The target is a YdhG-like domain-containing protein from Alphaproteobacteria, possibly a single domain of it: MGKTVDDYISGLPAWQASAAQALRADILATGEVVEAMKWGHPVFEAGGPVCLIKAFPKWMTFGFWRGVELKDLDARLGGDNPKMAFIKLSEGEAISAADVARLVRAGVALNREKGDPLKAK

The starting design is a minibinder of 91 residues: MKKEIKKQIKEAKAAIKELKAMKKELNNPEIVKILKEMAKSIVKEHLPELSSILSLYDDSDDSPEIVDDMFNFFIDMFKERLEELKEELKQ

Here is the predicted structure of the unmutated complex.
């Protein structure tokens, strides 16, 4: 078997491991997604990818495949991609459990309505 | 059907080999930017459905850690595609 989400998190610096584990726990607490390792990173799926966690050397990214459609729910979603949007977290920054749940549930609903974002036209 | 799958397997293997070769040259600062753009083009050509995720790197700099991370990410994309294709070939 390949790398697990636990393996990914255990390899991160302490602040990123804590941030990733908190996001992971809040994402899974919705009960609406399944975690997987895709392209070396945690990806959370419901009828296709909904969101991902990616640690960079000096920040963390919480990204949504349909994030542009979620920008009205959370102003932290940014970027220039026409479909994906990302929340960038530096050390000491966090997203509340309620905000994570709201974003994840909305992303799941969009996949349910519009299908797998990797296969959408 | 199996002919097209085998062609795509060959292409995925070639992409992995090319990305790994480019990764070995990332310690040359004069060509890092060119190699980044070449790697992005390989993903866009062969995995167009994943092109949006490349935007994770749009605001990043050319630091060795970030560029190395990008190459590893792209290699993983092709490794996963290769495994999917191999499974399809068995069916």
């Amino acid at each position: 078997m390949g790398k697990t989400v636990d393996d990914y998190i255990s390899g991160l610096p302490a602040w990123q491991a804590s941030a990733a584990q908190a996001l992971r726990a809040d994402i899974l607490a919705t009960g609406e997604v399944v975690e997987a390792m895709k392209w070396g990173h945690p990806v959370f799926e419901a009828g296709g990818p909904v969101c991902l966690i990616k640690a960079f050397p000096k920040w963390m990214t919480f990204g949504f495949w349909r994030g542009v459609e979620l920008k009205d729910l959370d102003a932290r979603l940014g970027g220039d991609n026409p479909k994906m949007a990302f929340i960038k977290l530096s050390e000491g920054e966090a997203i509340s459990a309620a905000d994570v749940a709201r974003l994840v549930r909305a992303g799941v609903a969009l996949n349910r309505e519009k299908g797998d974002p990797l296969k959408a036209k | 059907m199996k002919k097209e799958i085998k062609k795509q397997i060959k292409e995925a293997k070639a992409a992995i080999k090319e990305l790994k070769a480019m990764k070995k040259e990332l310690n040359n600062p004069e060509i890092v930017k060119i190699l980044k753009e070449m790697a992005k083009s390989i993903v866009k050509e062969h995995l167009p459905e994943l092109s949006s995720i490349l935007s994770l790197y749009d605001d990043s700099d050319d630091s060795p850690e970030i560029v190395d991370d990008m190459f590893n990410f792209f290699i993983d994309m092709f490794k996963e595609r290769l495994e999917e294709l191999k499974e399809e070939l068995k069916q």

The site on the target combines strand residues (Lys38, His41, Leu52, Lys54, Phe56, Trp59, Thr61, Phe86 and Lys88) with loop residues (Trp39, Gly40, Pro57, Trp65, Asn81, Met84 and Leu118). The binder meets it with helices 3 and 4. Each trial makes one mutation in the incumbent, the best design so far, and is judged against it. None of these binders has been made or assayed, so all structures and binding outcomes are computed.

Trial 1 makes S52P in helix 3, and predicted affinity rises. The binder's Ser52 rests against the target's Met84, and proline keeps that partner. The contacts alone do not explain the gain, though a nonpolar ring may suit methionine better than a hydroxyl does, and proline may also steady the local backbone. The incumbent now carries Pro52.

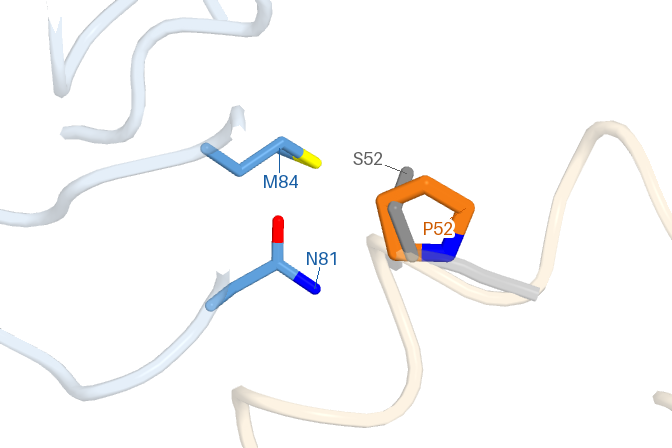
S52P beside the target's Asn81 and Met84, with the old side chain in gray, the new one in orange and target residues in blue. In every panel, a dashed line is a polar contact in that particular model; only those that persist from model to model count as bonds in the text.

Trial 2, I53F, comes out behind in the prediction. Ile53, on helix 3, sits among the target's Trp39, Trp65 and Met84. Phenylalanine keeps these neighbors and reaches the target's Leu52 too, but the binder's Tyr57 loses its packing against the target's Lys54. The rigid ring may fit this hydrophobic patch only by disturbing nearby side chains.

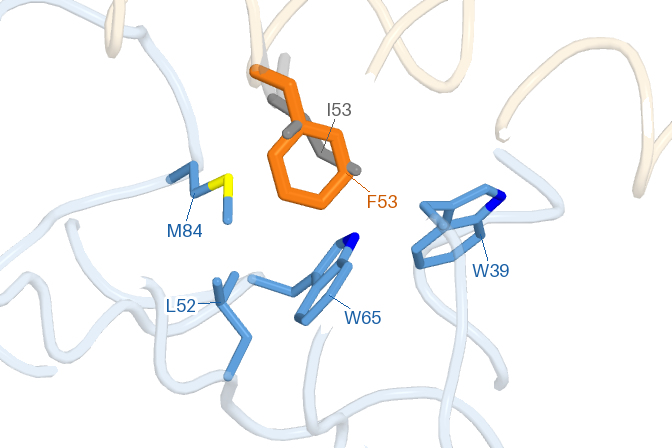
I53F with the target's Trp39, Leu52, Trp65 and Met84.

Trial 3 tries M77V in helix 4, for a predicted loss. Both methionine and valine touch the target's Trp39. Elsewhere, the binder's Ser55 gains contact with the target's Phe86, while its Ile53 parts from Met84. Valine is shorter and branches next to the backbone, so it may cover the tryptophan less well and sit less comfortably in a helix.

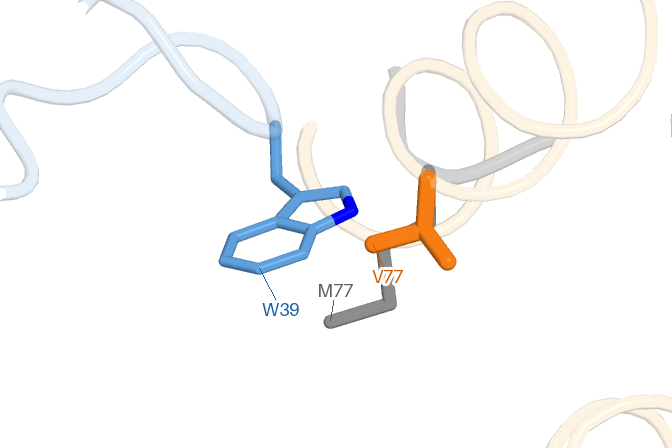
M77V with the target's Trp39.

With M77I in trial 4, predicted affinity falls. Isoleucine also reaches the target's Trp39, but the binder's neighboring Asp76 no longer does. Restoring some bulk does not make up for losing methionine, which suggests that its long, flexible shape matters as well as its hydrophobicity.

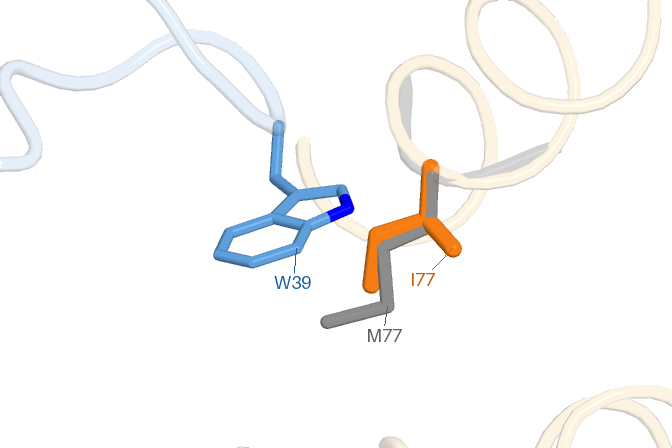
M77I with the target's Trp39.

Trial 5 introduces D69E in helix 4 and comes out behind in the prediction. Asp69 forms a salt bridge with the target's Lys54. Glutamate preserves the bridge and adds a hydrogen bond to the target's His41, so the contacts give no clear reason for the loss. Perhaps the shorter aspartate already holds its charge at a good distance, and the extra methylene adds strain or flexibility.

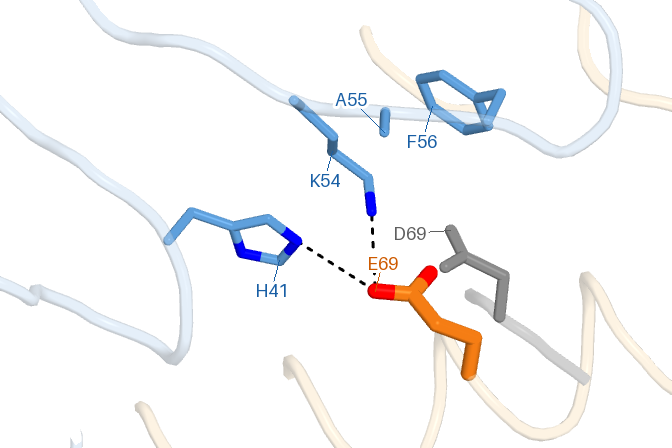
D69E with the target's His41, Lys54, Ala55 and Phe56.

D69S, in trial 6, brings a large predicted loss. Serine is short and neutral, so it cannot replace the salt bridge to the target's Lys54. The variant has no reliably modelled binding position, and its contacts cannot be read, but the result suggests that the charge pair helps anchor the binder.

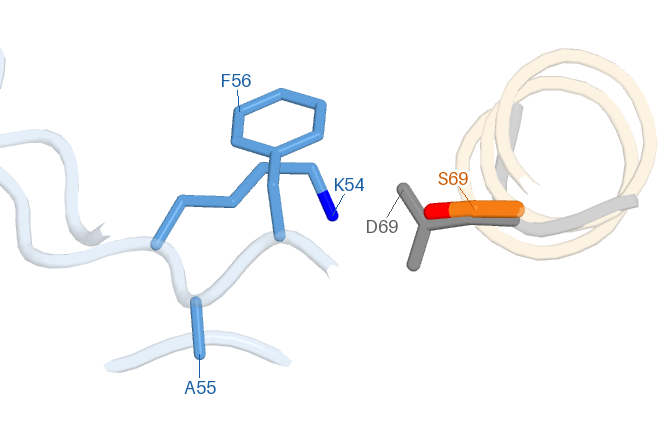
D69S with the target's Lys54, Ala55 and Phe56.

In trial 7 the mutation is L56F, and predicted affinity falls. The binder's Leu56, on helix 3, lies against the target's Lys54, Phe56, Thr61 and Phe86, all in strands. Phenylalanine keeps these and extends to the target's Leu52 and Met84. Touching more of the target need not mean fitting it better, and the flat ring may be too bulky for this spot.

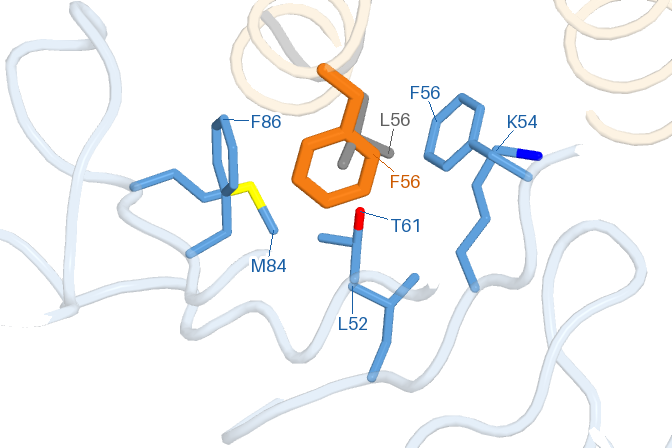
L56F with the target's Leu52, Lys54, Phe56, Thr61, Met84 and Phe86.

Trial 8, I53M, comes out far ahead in the prediction. Methionine has the same target partners as isoleucine: Trp39, Trp65 and Met84. Nearby, the binder's Ser55 picks up the target's Phe86, and its Leu56 shifts from the target's Phe56 to Leu52. An unbranched, flexible chain probably molds to the tryptophans better and lets helix 3 settle more snugly. Met53 joins Pro52 in the incumbent.

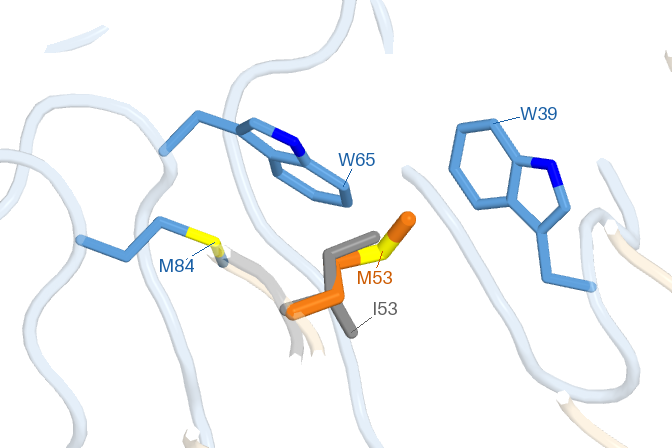
I53M with the target's Trp39, Trp65 and Met84.

Trial 9 makes M77Y, and predicted affinity falls sharply. Methionine lies against the target's Trp39, whereas the tyrosine variant cannot be placed on the target with confidence. A stiff ring with a polar tip may not fit the space available. As with valine and isoleucine, the likely cost is giving up a side chain that can bend around the tryptophan.

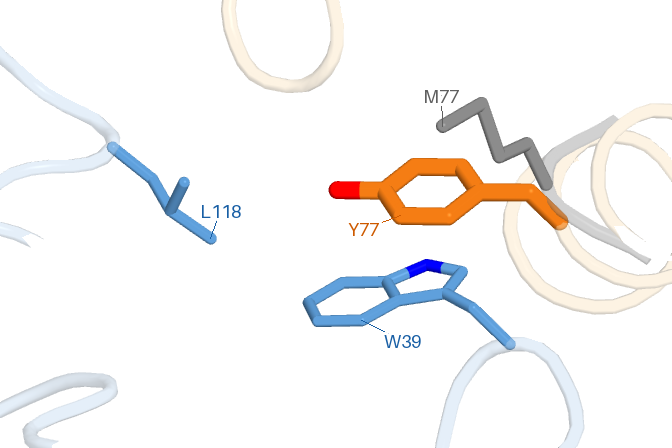
M77Y, overlaid on the earlier design's pose, with the target's Trp39 and Leu118.

The result of trial 10, S55R in helix 3, is a large predicted loss. The small Ser55 sits against the target's Phe86, and with arginine the modelled arrangement of the complex becomes uncertain. A long, charged side chain may be hard to accommodate so near the aromatic ring, even with the target's acidic Asp80 in the vicinity.

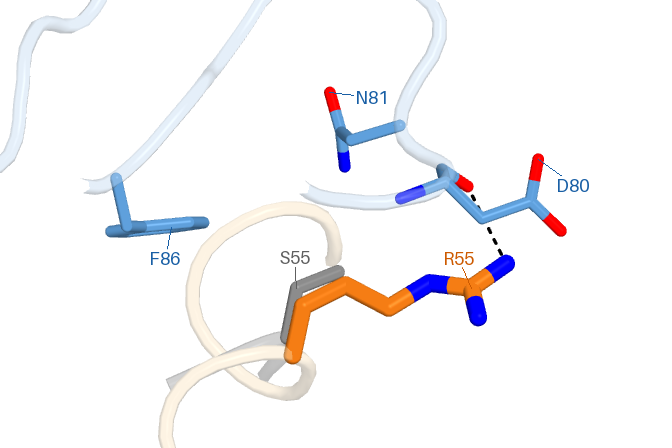
S55R with the target's Asp80, Asn81 and Phe86.

L56I, in trial 11, comes out far behind in the prediction. Isoleucine retains the target's Lys54, Thr61 and Phe86 but trades its Leu52 for Phe56. The binder's Ser55 also loses Phe86, and its Tyr57 loses a hydrogen bond to Lys54. Since leucine and isoleucine are isomers, shape is the likely cause: branching closer to the backbone seems to unsettle this stretch of helix 3.

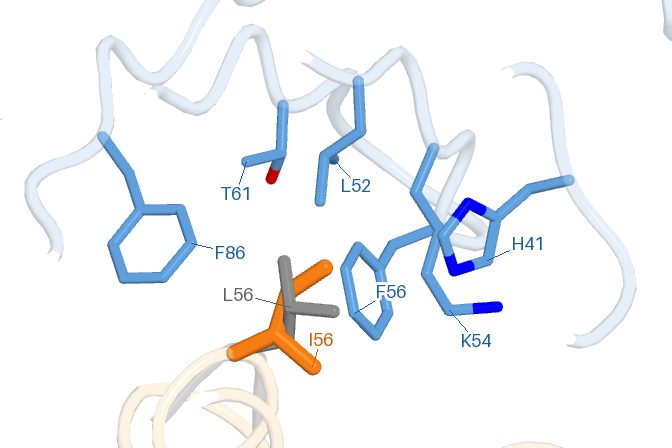
L56I with the target's His41, Leu52, Lys54, Phe56, Thr61 and Phe86.

Trial 12 puts D76L into helix 4, for a predicted gain. Aspartate and leucine both touch the target's Trp39, so the difference probably lies in the chemistry of that contact. A carboxylate is costly to shield from water, while leucine offers the indole ring a hydrophobic surface and also favors a helix. The incumbent takes on Leu76, alongside Pro52 and Met53.

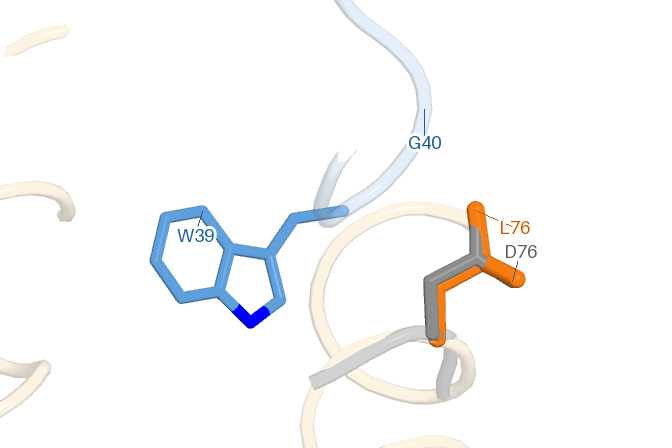
D76L with the target's Trp39 and Gly40.

Predicted affinity falls steeply with L56A in trial 13. The incumbent's Leu56 fills the space among the target's Leu52, Lys54, Thr61 and Phe86, and the alanine variant yields no dependable model of the complex. A lone methyl group presumably leaves that space largely empty. Taken with phenylalanine and isoleucine, this points to a position sensitive to both size and shape.

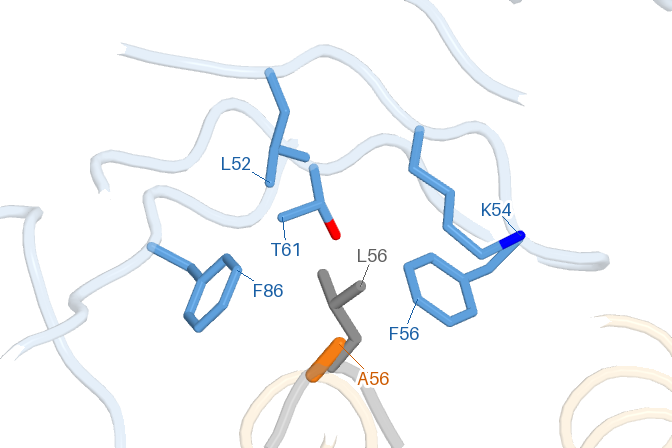
L56A with the target's Leu52, Lys54, Phe56, Thr61 and Phe86.

Trial 14 tests D69N and gives a large predicted loss. The salt bridge disappears, and asparagine only grazes the target's Lys54, Ala55 and Phe56. Asparagine is close to aspartate in size but neutral, which makes this the clearest evidence that the negative charge matters. It also fits the milder loss with glutamate, which keeps the charge.

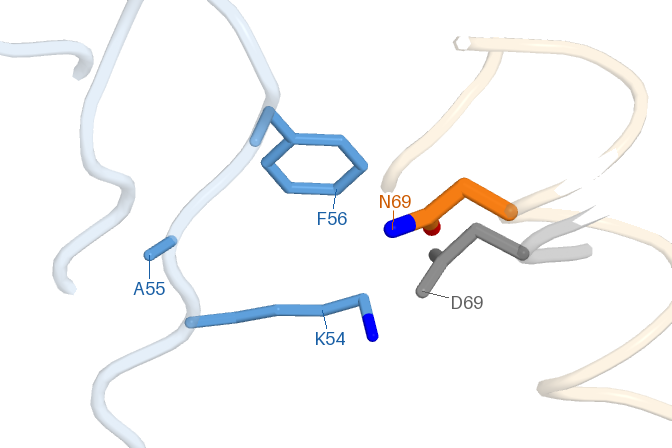
D69N with the target's Lys54, Ala55 and Phe56.

Trial 15, M22L, leaves predicted affinity about level. Position 22 is in helix 1, where neither methionine nor leucine makes lasting contact with the target. A conservative swap away from the interface has little obvious means of changing binding, and the incumbent keeps Met22.

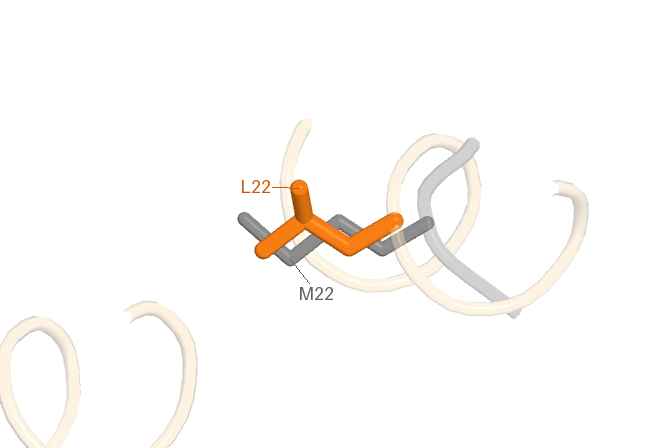
M22L, with no target residue near enough to be drawn.

In trial 16, E80Y in helix 4 comes out behind in the prediction. Glu80 lies against the target's Lys38 and Trp39 and hydrogen-bonds to both the backbone and the side chain of Trp39. Tyrosine keeps the packing but loses those bonds, a likely source of the loss. In addition, the binder's Asp58 comes close to the like-charged Asp80 of the target, and the binder's Leu56 slips from the target's Leu52 to Phe56.

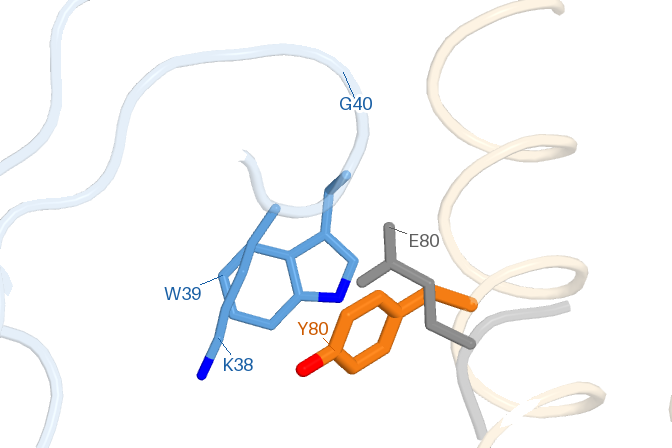
E80Y with the target's Lys38, Trp39 and Gly40.

Trial 17 makes M53W, and a large predicted loss follows. Met53 nestles among the target's Trp39, Trp65 and Met84, but with tryptophan there is no trustworthy placement of the binder. The double ring is probably too large and rigid for a pocket already lined with tryptophans.

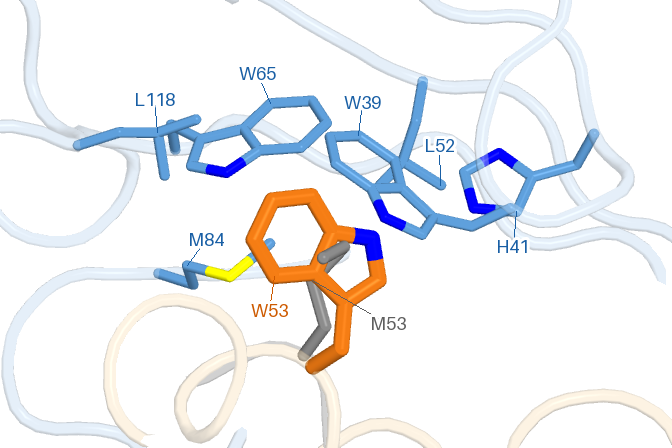
M53W with the target's Trp39, His41, Leu52, Trp65, Met84 and Leu118.

With M53Y in trial 18, predicted affinity falls a long way. Tyrosine keeps the target's Trp39 and Trp65, loses Met84, and reaches Leu52 and His41, forming a hydrogen bond to the histidine. The binder's Phe73 gains the target's Lys54, and its Leu56 moves from the target's Leu52 to Phe56. Meanwhile, the binder's Leu50 and Ser55 lose Leu118 and Phe86, respectively. The ring appears to displace helix 3 at a cost the new bond cannot repay, in keeping with the other aromatics tried here.

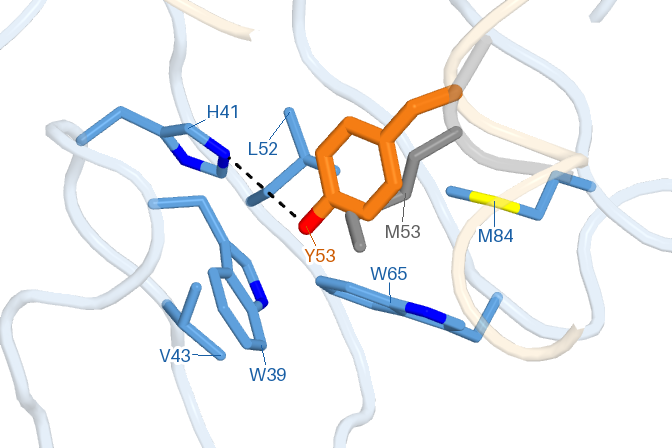
M53Y with the target's Trp39, His41, Val43, Leu52, Trp65 and Met84.

The best design overall carries S52P, I53M and D76L. It comes out far ahead of the starting design in the prediction, and its interface is modelled with confidence. Its sequence is: MKKEIKKQIKEAKAAIKELKAMKKELNNPEIVKILKEMAKSIVKEHLPELSPMLSLYDDSDDSPEIVDDMFNFFILMFKERLEELKEELKQ

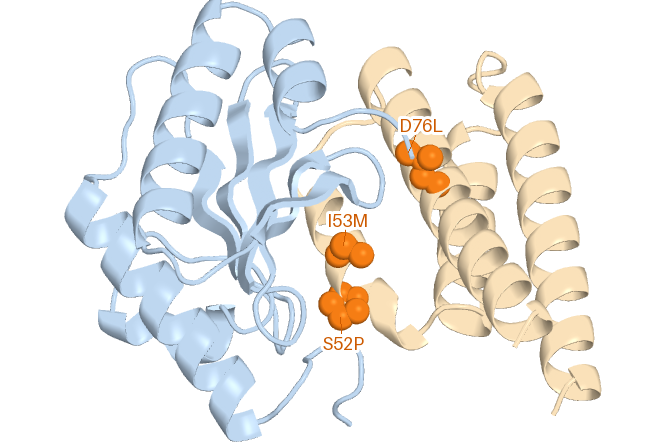
The whole final complex, with the target in pale blue, the binder in pale orange and the side chains that differ from the start as orange spheres.

For this target, the predictions favor closely fitted hydrophobic side chains, supported by well-placed acidic ones. On binder helix 3, they favor proline at 52 against the target's Met84, flexible methionine at 53 among Trp39, Trp65 and Met84, and leucine at 56 against the strands. At 55, next to the target's Phe86, the small serine is preferred to arginine.

On helix 4, they favor leucine at 76 and methionine at 77 to cover the target's Trp39, glutamate at 80 to hydrogen-bond with that same residue, and aspartate at 69 to pair with the target's Lys54. The binder's Leu50 and Phe73 also flank Trp39, and its Tyr57 and Ile66 meet the target's strands, but these positions are not varied, so their preferences remain open.

The predictions argue against aromatic rings at binder positions 53, 56, 77 and 80, against branching next to the backbone at 53, 56 and 77, against shrinking 56, and against lengthening or neutralizing 69. Throughout, an added contact is no guarantee of a predicted gain, and the mutations that come out ahead keep their existing target partners and appear to suit them better.